# Changing an antibody Fv against gluconokinase

The target is gluconokinase: MIGYYVVMGVSGCGKSTVAEGMARKMRGTYIDGDDLHPQSNIDKMSAGEPLTDEDRWPWLDKVGETLGQGTPPRIIACSALKRAYRDRIIARAGVPVVFVHLHGSYEVLKDRMAKRDGHFMPTKLLDSQLETLEMPGADEPVVTLDIDQPPEDLIAQAVAAVGRMP

The starting Fv, numbered sequentially along each chain: VH: QVQLVQSGAEVKKPGASVKVSCKASGYNFTIYPMNWVRQAPGQGLEWIGWIDPEYGTTKYNEKFKGRVTMTRDTSISTAYMELSRLRSDDTAVYYCATSSPNRVLPFAYWGQGTLVTVSS VL: DIQMTQSPSSLSASVGDRVTITCKASQNIYNVLAWFQQKPGKAPKALIYSASKLLSGVPSRFSGSGSGTDFTLTISSLQPEDFATYYCQQLLDWPDTFGQGTKLEIK

A model of the two together, with the target as the first chain:
């Protein structure tokens, strides 16, 4: 089980939990994709401004480079909501990349976001991210998992499913 | 939609080989693995192995290692399983199976099965 | 190899009955388990994956539960078309082992 993986999905789906768990089980490296933002993106997000695609391209390039330049297994948590973003990561990594899409119904995601911090900004953010999400096509290298299950089961499924891919 | 159509029944003598084909349609053959499973008469299911059609890499159940070879021809979306040095206890129905679109269940779609009878 | 043991090996039931079939793994497989239905002369048909997730088109009278080592397939109200043999399968580690099967017969 030696490969390069991105755990993707909307906010609140559990990307970090699953990516960390995968790295632990596979004896690989976990990286939080949010740590790879340039300072200009960090400043913009701190000011409450949404990122444009132009803001995202340098970040996505860094995600791909960081993924492909390290010793496998490597797992990066990254929302990767659009097909173009996923394609960009793959191109920059220069190695085969498998995505793990953490998918849930609106109700499940809404409930998780409400419970996570007790802070109630999530409906508007969730709606925006779901509008942005381009569901992976059948031709993409993606495993899709239902998040409505305990984290340890979800992590085990992720590891088992990616192990059956080239 | 997804269809796996296998070759017809075979009768073989002990010591011979058999090659079963599985032709896929209704999905992209190269990006989903193909599994092979057998079932002896009146018995349960037994996993034989797995092939990645894109690269041709395989994984075999140790029970069959040395006697099984899995191949594919991507130009006609067809997987093959060859079992050599046949014995009477290799009499079984041989199935191919492939993955669900979300790739969580590798045995979501099955071929109709191929009966291989090994008798002297 | 992970061994999968089903019980009972067979049972008789009537239309409308609630039926429960169990599957036990020789080690923790989390919820990485599938259930299949097989009718005589036919290929197996997938019913459930991830222990409890129904495949599309599978009737809601089928349900699965369990995690770890003990798993259950339940048919809440048996129908004539449900008389078949049922198999569990672990998908955590190679080889992908099946249970020995449970034959469900009409009473």
């Amino acid at each position: 089980m030696i490969g390069y993986y991105v755990v993707m999905g909307v906010s609140g789906c559990g990307k970090s939990t699953v990516a960390e768990g995968m790295a632990r089980k596979m004896r690989g490296t976990y990286i939080d994709g949010d740590d790879l933002h340039p300072q200009s993106n960090i400043d913009k997000m701190s000011a409450g401004e949404p990122l444009t695609d132009e803001d995202r391209w340098p970040w996505l390039d860094k995600v791909g480079e960081t993924l492909g330049q390290g010793t496998p297994p490597r797992i990066i948590a990254c929302s990767a909501l659009k097909r173009a973003y996923r394609d960009r990561i793959i191109a920059r990594a220069g190695v085969p990349v498998v995505f793990v899409h953490l998918h849930g119904s609106y109700e499940v995601l809404k409930d998780r976001m409400a419970k996570r911090d007790g802070h109630f900004m999530p409906t508007k953010l969730l709606d925006s991210q779901l509008e942005t999400l381009e569901m992976p096509g059948a031709d993409e290298p993606v495993v899709t998992l239902d998040i409505d299950q305990p984290p340890e089961d979800l992590i085990a499924q992720a590891v088992a499913a990616v192990g059956r891919m080239p | 939609q997804v269809q796996l159509v296998q070759s017809g029944a075979e009768v073989k003598k002990p010591g011979a080989s058999v090659k079963v084909s599985c032709k896929a349609s209704g999905y992209n053959f190269t990006i989903y693995p193909m599994n092979w499973v057998r079932q002896a008469p009146g018995q349960g299911l037994e996993w034989i192995g797995w092939i990645d059609p894109e690269y041709g890499t395989t994984k075999y159940n140790e029970k069959f290692k040395g006697r099984v070879t899995m191949t594919r021809d991507t130009s006609i979306s067809t997987a093959y399983m060859e079992l050599s040095r046949l014995r009477s206890d290799d009499t079984a129905v041989y199935y191919c199976a492939t993955s669900s679109p979300n790739r969580v269940l590798p045995f979501a779609y099955w071929g109709q099965g191929t009966l291989v009878t090994v008798s002297s | 190899d992970i061994q999968m043991t089903q019980s009972p090996s067979s049972l008789s039931a009537s239309v409308g009955d609630r039926v429960t079939i169990t599957c036990k793994a020789s080690q923790n497989i989390y919820n990485v388990l599938a259930w299949f239905q097989q009718k005589p002369g036919k290929a197996p048909k997938a019913l459930i994956y991830s222990a409890s997730k129904l495949l599309s088109g599978v009737p809601s009278r089928f349900s699965g539960s369990g995690s770890g080592t003990d798993f259950t397939l339940t048919i809440s109200s048996l129908q004539p078309e449900d008389f078949a043999t049922y198999y569990c399968q672990q998908l955590l580690d190679w080889p992908d082992t099946f249970g020995q099967g449970t034959k469900l017969e009409i009473k």

All structures and outcomes here come from computation, and none has been measured experimentally.

## Light valine 32 to isoleucine and light tryptophan 94 to tyrosine

These two changes are predicted to hurt binding badly. Light Val32 rests against target Ala156 and Gln157, and the longer isoleucine also reaches Ala160. Light Tyr94 lies against target Arg164 as the tryptophan does, and heavy Ile31 picks up target Ala138. Nothing in these contacts explains the loss. The starting design remains the current lead.

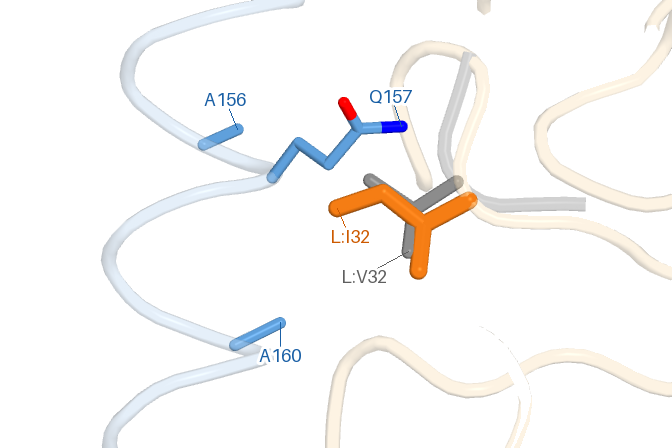
Light valine 32 (gray) to isoleucine (orange), with target Ala156, Gln157 and Ala160 in blue. These views use one predicted model apiece and draw its polar contacts as dashes; a bond that most other predictions lack is treated as absent in the text.

## Heavy valine 104 to proline and light tryptophan 94 to phenylalanine

Once both changes are made, the binder is expected to grip far more loosely. The proline settles against target Leu145, which the valine only grazes, and light Phe94 stays on target Arg164. Heavy Arg103, however, loses its hydrogen bonds to the target backbone at Glu140 and Val142, along with its contact with Met165. Neither change can be blamed alone, and both are dropped.

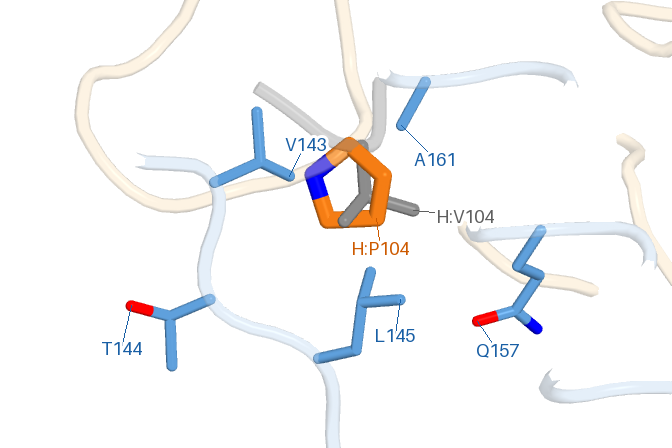
Heavy valine 104 to proline, with target Val143, Thr144 and Leu145.

## Heavy isoleucine 31 to valine and heavy arginine 103 to threonine

Were the binder to take on these shorter side chains, the predicted result would be a large loss of binding. In the current lead, heavy Ile31 skims target Ala138 and Asp139, while heavy Arg103 bonds to the target backbone and leans on Val143 and Met165. Threonine probably lacks that reach, but there is no reliable model of the complex to check. The current lead stands.

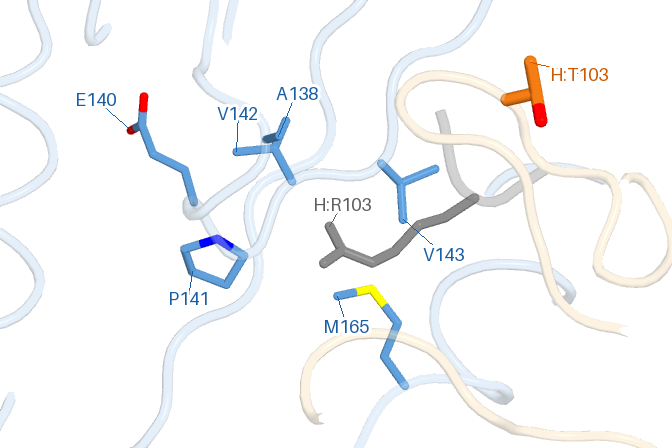
Heavy arginine 103 to threonine, overlaid on the earlier pose with target Glu140, Val142, Val143 and Met165.

## Heavy aspartate 52 to proline and light aspartate 96 to serine

Carrying this pair, the binder is predicted to attach much less firmly, and its position on the target becomes uncertain. Heavy Asp52 sits against target Pro166, and light Asp96 forms a salt bridge with target Arg164. Neutral serine cannot replace that charge pairing, a plausible cost, though proline could also distort CDR-H2. Neither is kept.

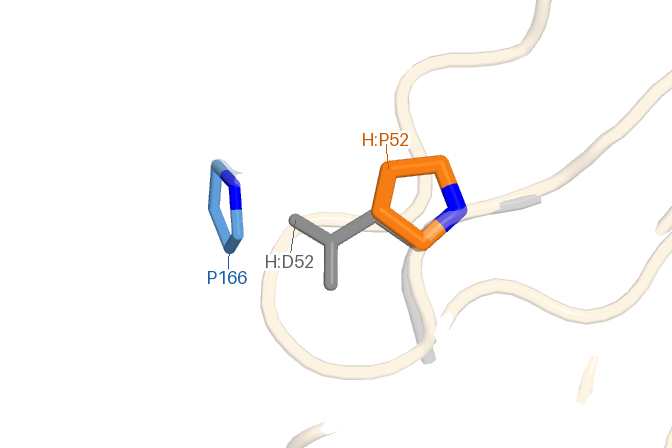
Heavy aspartate 52 to proline, overlaid on the earlier pose with target Pro166.

## Heavy tyrosine 32 to arginine and heavy valine 104 to proline

Placed in the current lead, these changes seem favorable to predicted binding. Heavy Arg32 brushes target Ala138, as the tyrosine does, and also Pro166. Heavy Pro104 fits against target Val143 and Leu145, a hydrophobic patch suited to its ring. Heavy Tyr55 now meets target Pro96, heavy Pro101 meets target Ala138, and heavy Asn102 hydrogen-bonds to the backbone of target Gly137.

Heavy Arg103 gives up the same contacts as in the earlier proline variant, so their loss alone cannot explain that result. CDR-H3 may be better seated here, but the credit belongs to the pair. This variant becomes the current lead.

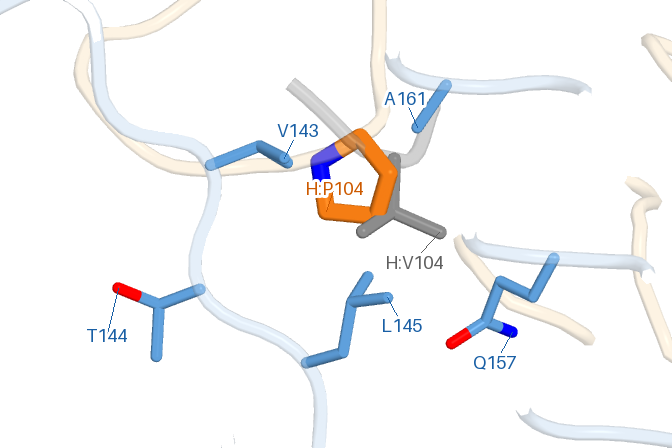
Heavy valine 104 to proline, beside target Val143, Thr144, Leu145, Gln157 and Ala161.

## Heavy proline 101 to phenylalanine and light asparagine 31 to glutamine

This variant shows far poorer predicted binding and is set aside. Heavy Pro101 lies against target Ala138, and light Asn31 hydrogen-bonds to target Gln149 and Gln157. A bulky ring might crowd the first site and a longer amide might overshoot the second, but the modelled complex is too uncertain to tell.

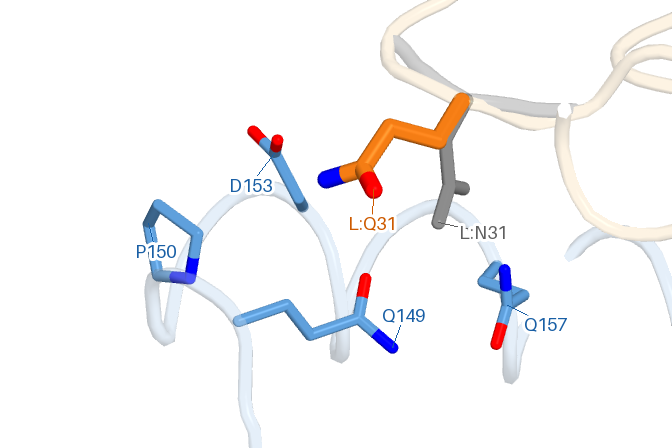
Light asparagine 31 to glutamine, overlaid on the earlier pose with target Gln149, Asp153 and Gln157.

## Heavy arginine 32 to tyrosine and light tyrosine 30 to arginine

Together these changes hurt computed binding severely, leaving no dependable placement on the target. Light Tyr30 covers target Asp153 and Ala156, and arginine may replace that flat ring poorly despite the nearby negative charge. Restoring heavy Tyr32 could matter as much, since the earlier variant with both heavy Tyr32 and Pro104 also fares badly. Neither change is adopted.

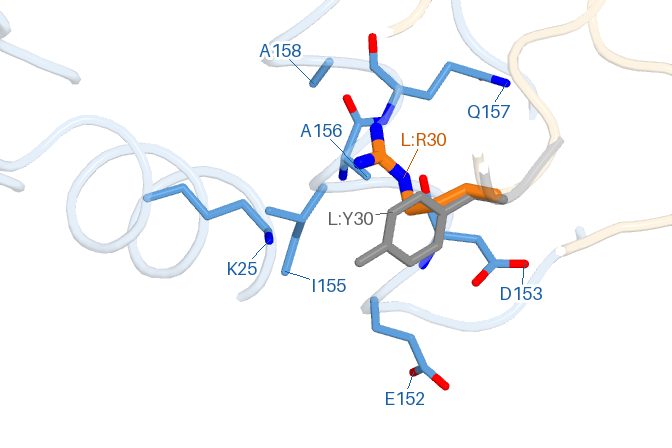
Light tyrosine 30 to arginine, overlaid on the earlier pose with target Lys25, Glu152, Asp153 and Ala156.

## Heavy asparagine 28 to threonine and light leucine 55 to glutamine

With these changes made, the binder is expected to grip more tightly than the current lead does. Neither position makes a consistent target contact before or after, so the contacts do not explain the gain. An indirect effect on the loops is possible. Both changes are carried forward into the current lead.

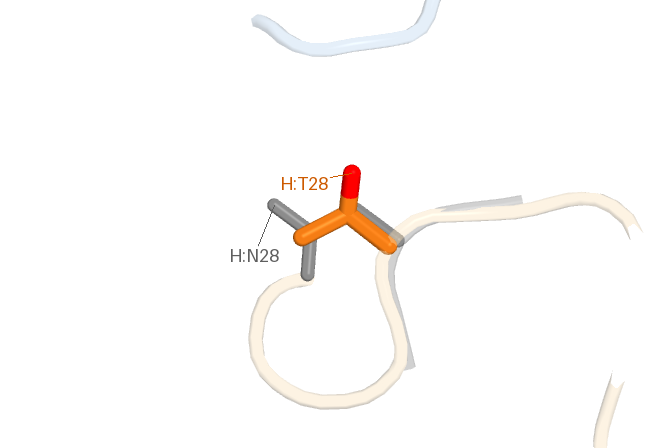
Heavy asparagine 28 to threonine, with no target residue near enough to draw.

## Light serine 50 to aspartate and light leucine 92 to arginine

Taking on these two charges would bring a large predicted loss of binding. Light Ser50 hydrogen-bonds to target Gln157, while light Leu92 lies at the edge of target Ala156, Ala160 and Arg164. The new arginine could repel target Arg164, and the aspartate could be unwelcome on this acidic surface. Without a trustworthy structure both ideas are guesses. The pair is discarded.

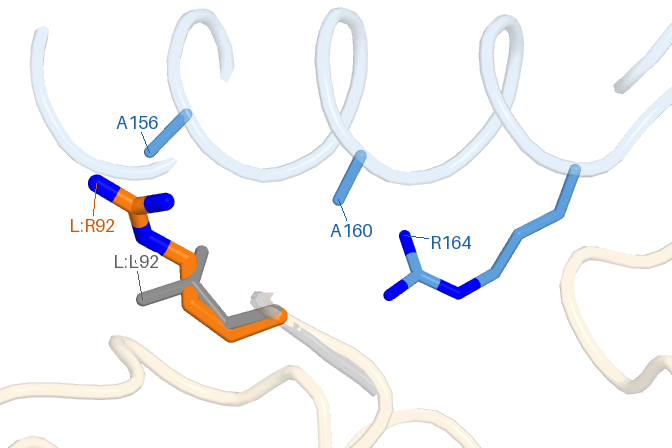
Light leucine 92 to arginine, overlaid on the earlier pose with target Ala156, Ala160 and Arg164.

## Heavy tryptophan 50 to arginine and heavy tyrosine 55 to histidine

Carrying both, the binder is predicted to attach with about equal firmness. Heavy Trp50 presses on target Arg164 and bonds to its backbone, whereas the arginine merely grazes target Gly163. Heavy position 55 leaves target Pro96, and heavy Pro53 leaves target Pro166, while light Tyr30 gains target Glu152. These CDR-H2 contacts appear dispensable, but the current lead stays.

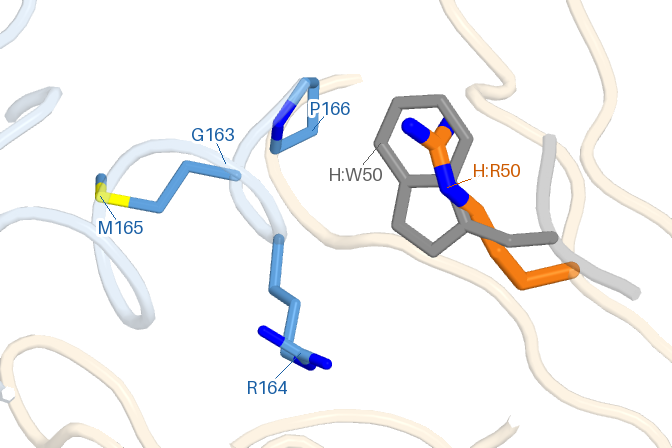
Heavy tryptophan 50 to arginine, with target Gly163, Arg164, Met165 and Pro166.

## Heavy arginine 103 to glutamine and light tryptophan 94 to phenylalanine

In the current lead, this pair seems inconsequential for predicted binding. Heavy Arg103 by now only skims target Val143, as does glutamine, so there is probably little to lose. Light Phe94 keeps an aromatic face on target Arg164, although heavy Trp50 no longer presses against that residue. Light Ser67 gains a hydrogen bond to target Asp153. Neither change is retained.

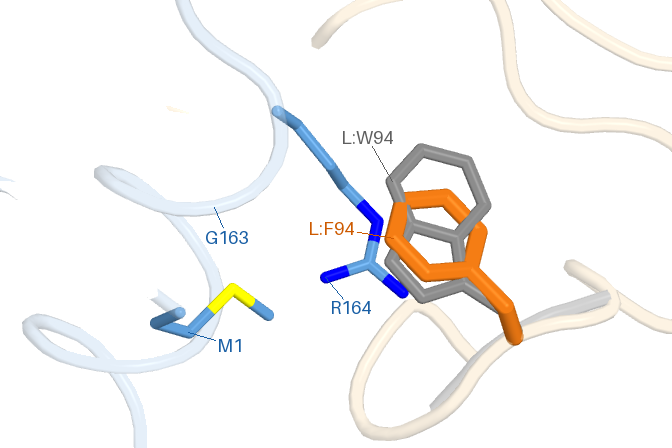
Light tryptophan 94 to phenylalanine, with target Met1, Gly163 and Arg164.

## Heavy threonine 57 to asparagine and heavy proline 101 to glutamine

This variant shows much poorer computed binding and is dropped. Heavy position 57 has no lasting target contact in either form. Heavy Gln101 still touches target Ala138, and light Ser67 gains a bond to target Asp153, but heavy Asn102 loses its bond to the backbone of target Gly137. Proline's rigidity may be what positions the neighboring asparagine.

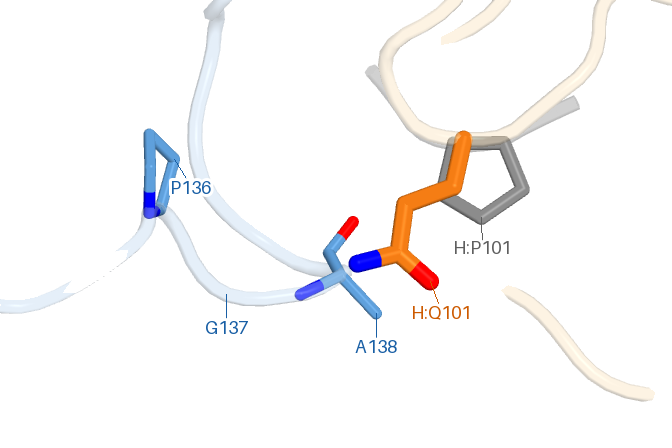
Heavy proline 101 to glutamine, with target Pro136, Gly137 and Ala138.

## Light valine 32 to isoleucine and light tryptophan 94 to phenylalanine

These changes are about neutral for predicted binding, and the current lead holds. Light Ile32 adds target Ala156 and Ala160 to the valine's contact with Gln157. Light Phe94 stays against target Arg164, while heavy Trp50 again loses its packing there. This casts suspicion on the tyrosine in the first variant, though the backgrounds differ.

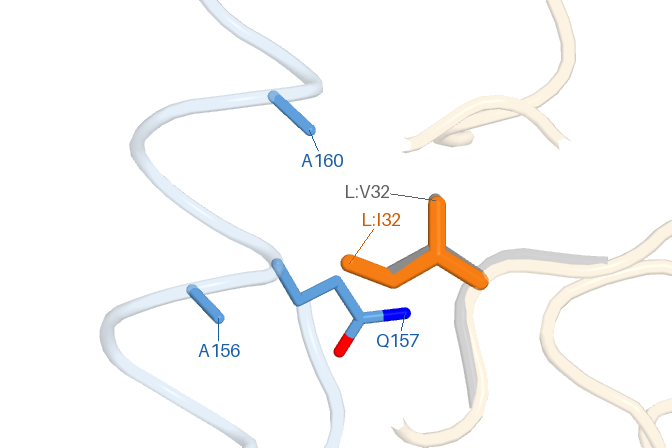
Light valine 32 to isoleucine, with target Ala156, Gln157 and Ala160.

## Heavy proline 101 to glutamine and light valine 32 to isoleucine

Once this pair is in place, the binder is expected to grip far more loosely. Light Ile32 again spans target Ala156, Gln157 and Ala160, and heavy Gln101 keeps target Ala138. Yet heavy Asn102 again loses target Gly137, and heavy Pro104 lifts off target Val143. The isoleucine is tolerated in the preceding variant, so losing the proline is the likelier cause. Neither change is kept.

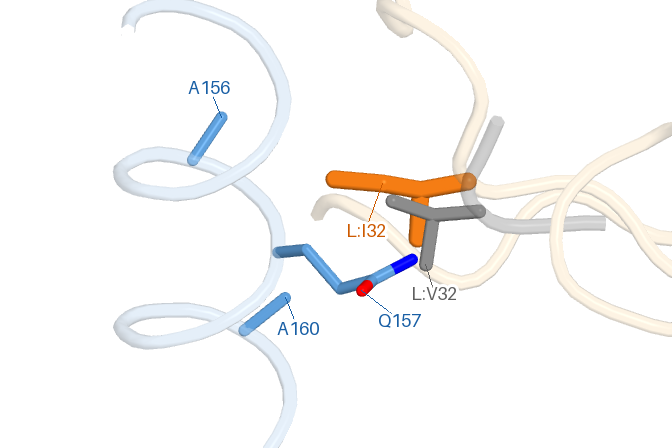
Light valine 32 to isoleucine, beside target Ala156, Gln157 and Ala160.

## The final design

The best design carries heavy asparagine 28 to threonine, heavy tyrosine 32 to arginine, heavy valine 104 to proline and light leucine 55 to glutamine. Its predicted binding is far better than the starting design's, and its interface is modelled with confidence.

Its sequence: VH: QVQLVQSGAEVKKPGASVKVSCKASGYTFTIRPMNWVRQAPGQGLEWIGWIDPEYGTTKYNEKFKGRVTMTRDTSISTAYMELSRLRSDDTAVYYCATSSPNRPLPFAYWGQGTLVTVSS VL: DIQMTQSPSSLSASVGDRVTITCKASQNIYNVLAWFQQKPGKAPKALIYSASKLQSGVPSRFSGSGSGTDFTLTISSLQPEDFATYYCQQLLDWPDTFGQGTKLEIK

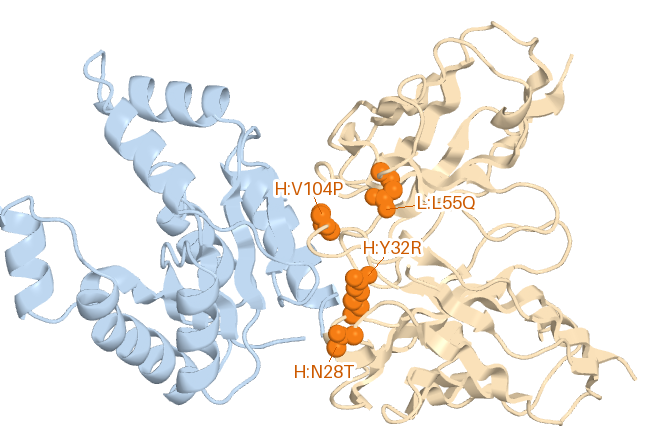
The final complex, with the target pale blue, the binder pale orange and the side chains that differ from the start as orange spheres.

## What gluconokinase wants from a binder

The predictions favor a CDR-H3 with prolines around a hydrogen-bonding amide. Heavy Pro101 sits on target Ala138, heavy Asn102 bonds to the target backbone at Gly137, Val142 and Thr144, and heavy Pro104 covers target Val143 and Leu145. Heavy Pro104 is favored here only alongside heavy Arg32. Heavy Thr28 and light Gln55 help as a pair without steady target contact.

Around target Arg164, the favored designs keep an acid at light 96, a backbone hydrogen bond from light Leu91, packing from heavy Pro106 and an aromatic ring at light 94. That ring is tryptophan, with phenylalanine tolerated in the final background. Along the target helix, they keep aromatic light Tyr30, aliphatic light Val32 and small, polar light Ser50. Nearby, light Asn31 bonds to target Gln149 and light Lys53 pairs with target Asp146.

The clearest thing to avoid is replacing heavy Pro101. More tentatively, since every change comes with a partner, the predictions disfavor removing the acid at light 96, lengthening light 31, placing tyrosine at light 94, or adding charge at light 30, 50 or 92. Extra contact alone, as with light Ile32, does not ensure better predicted binding.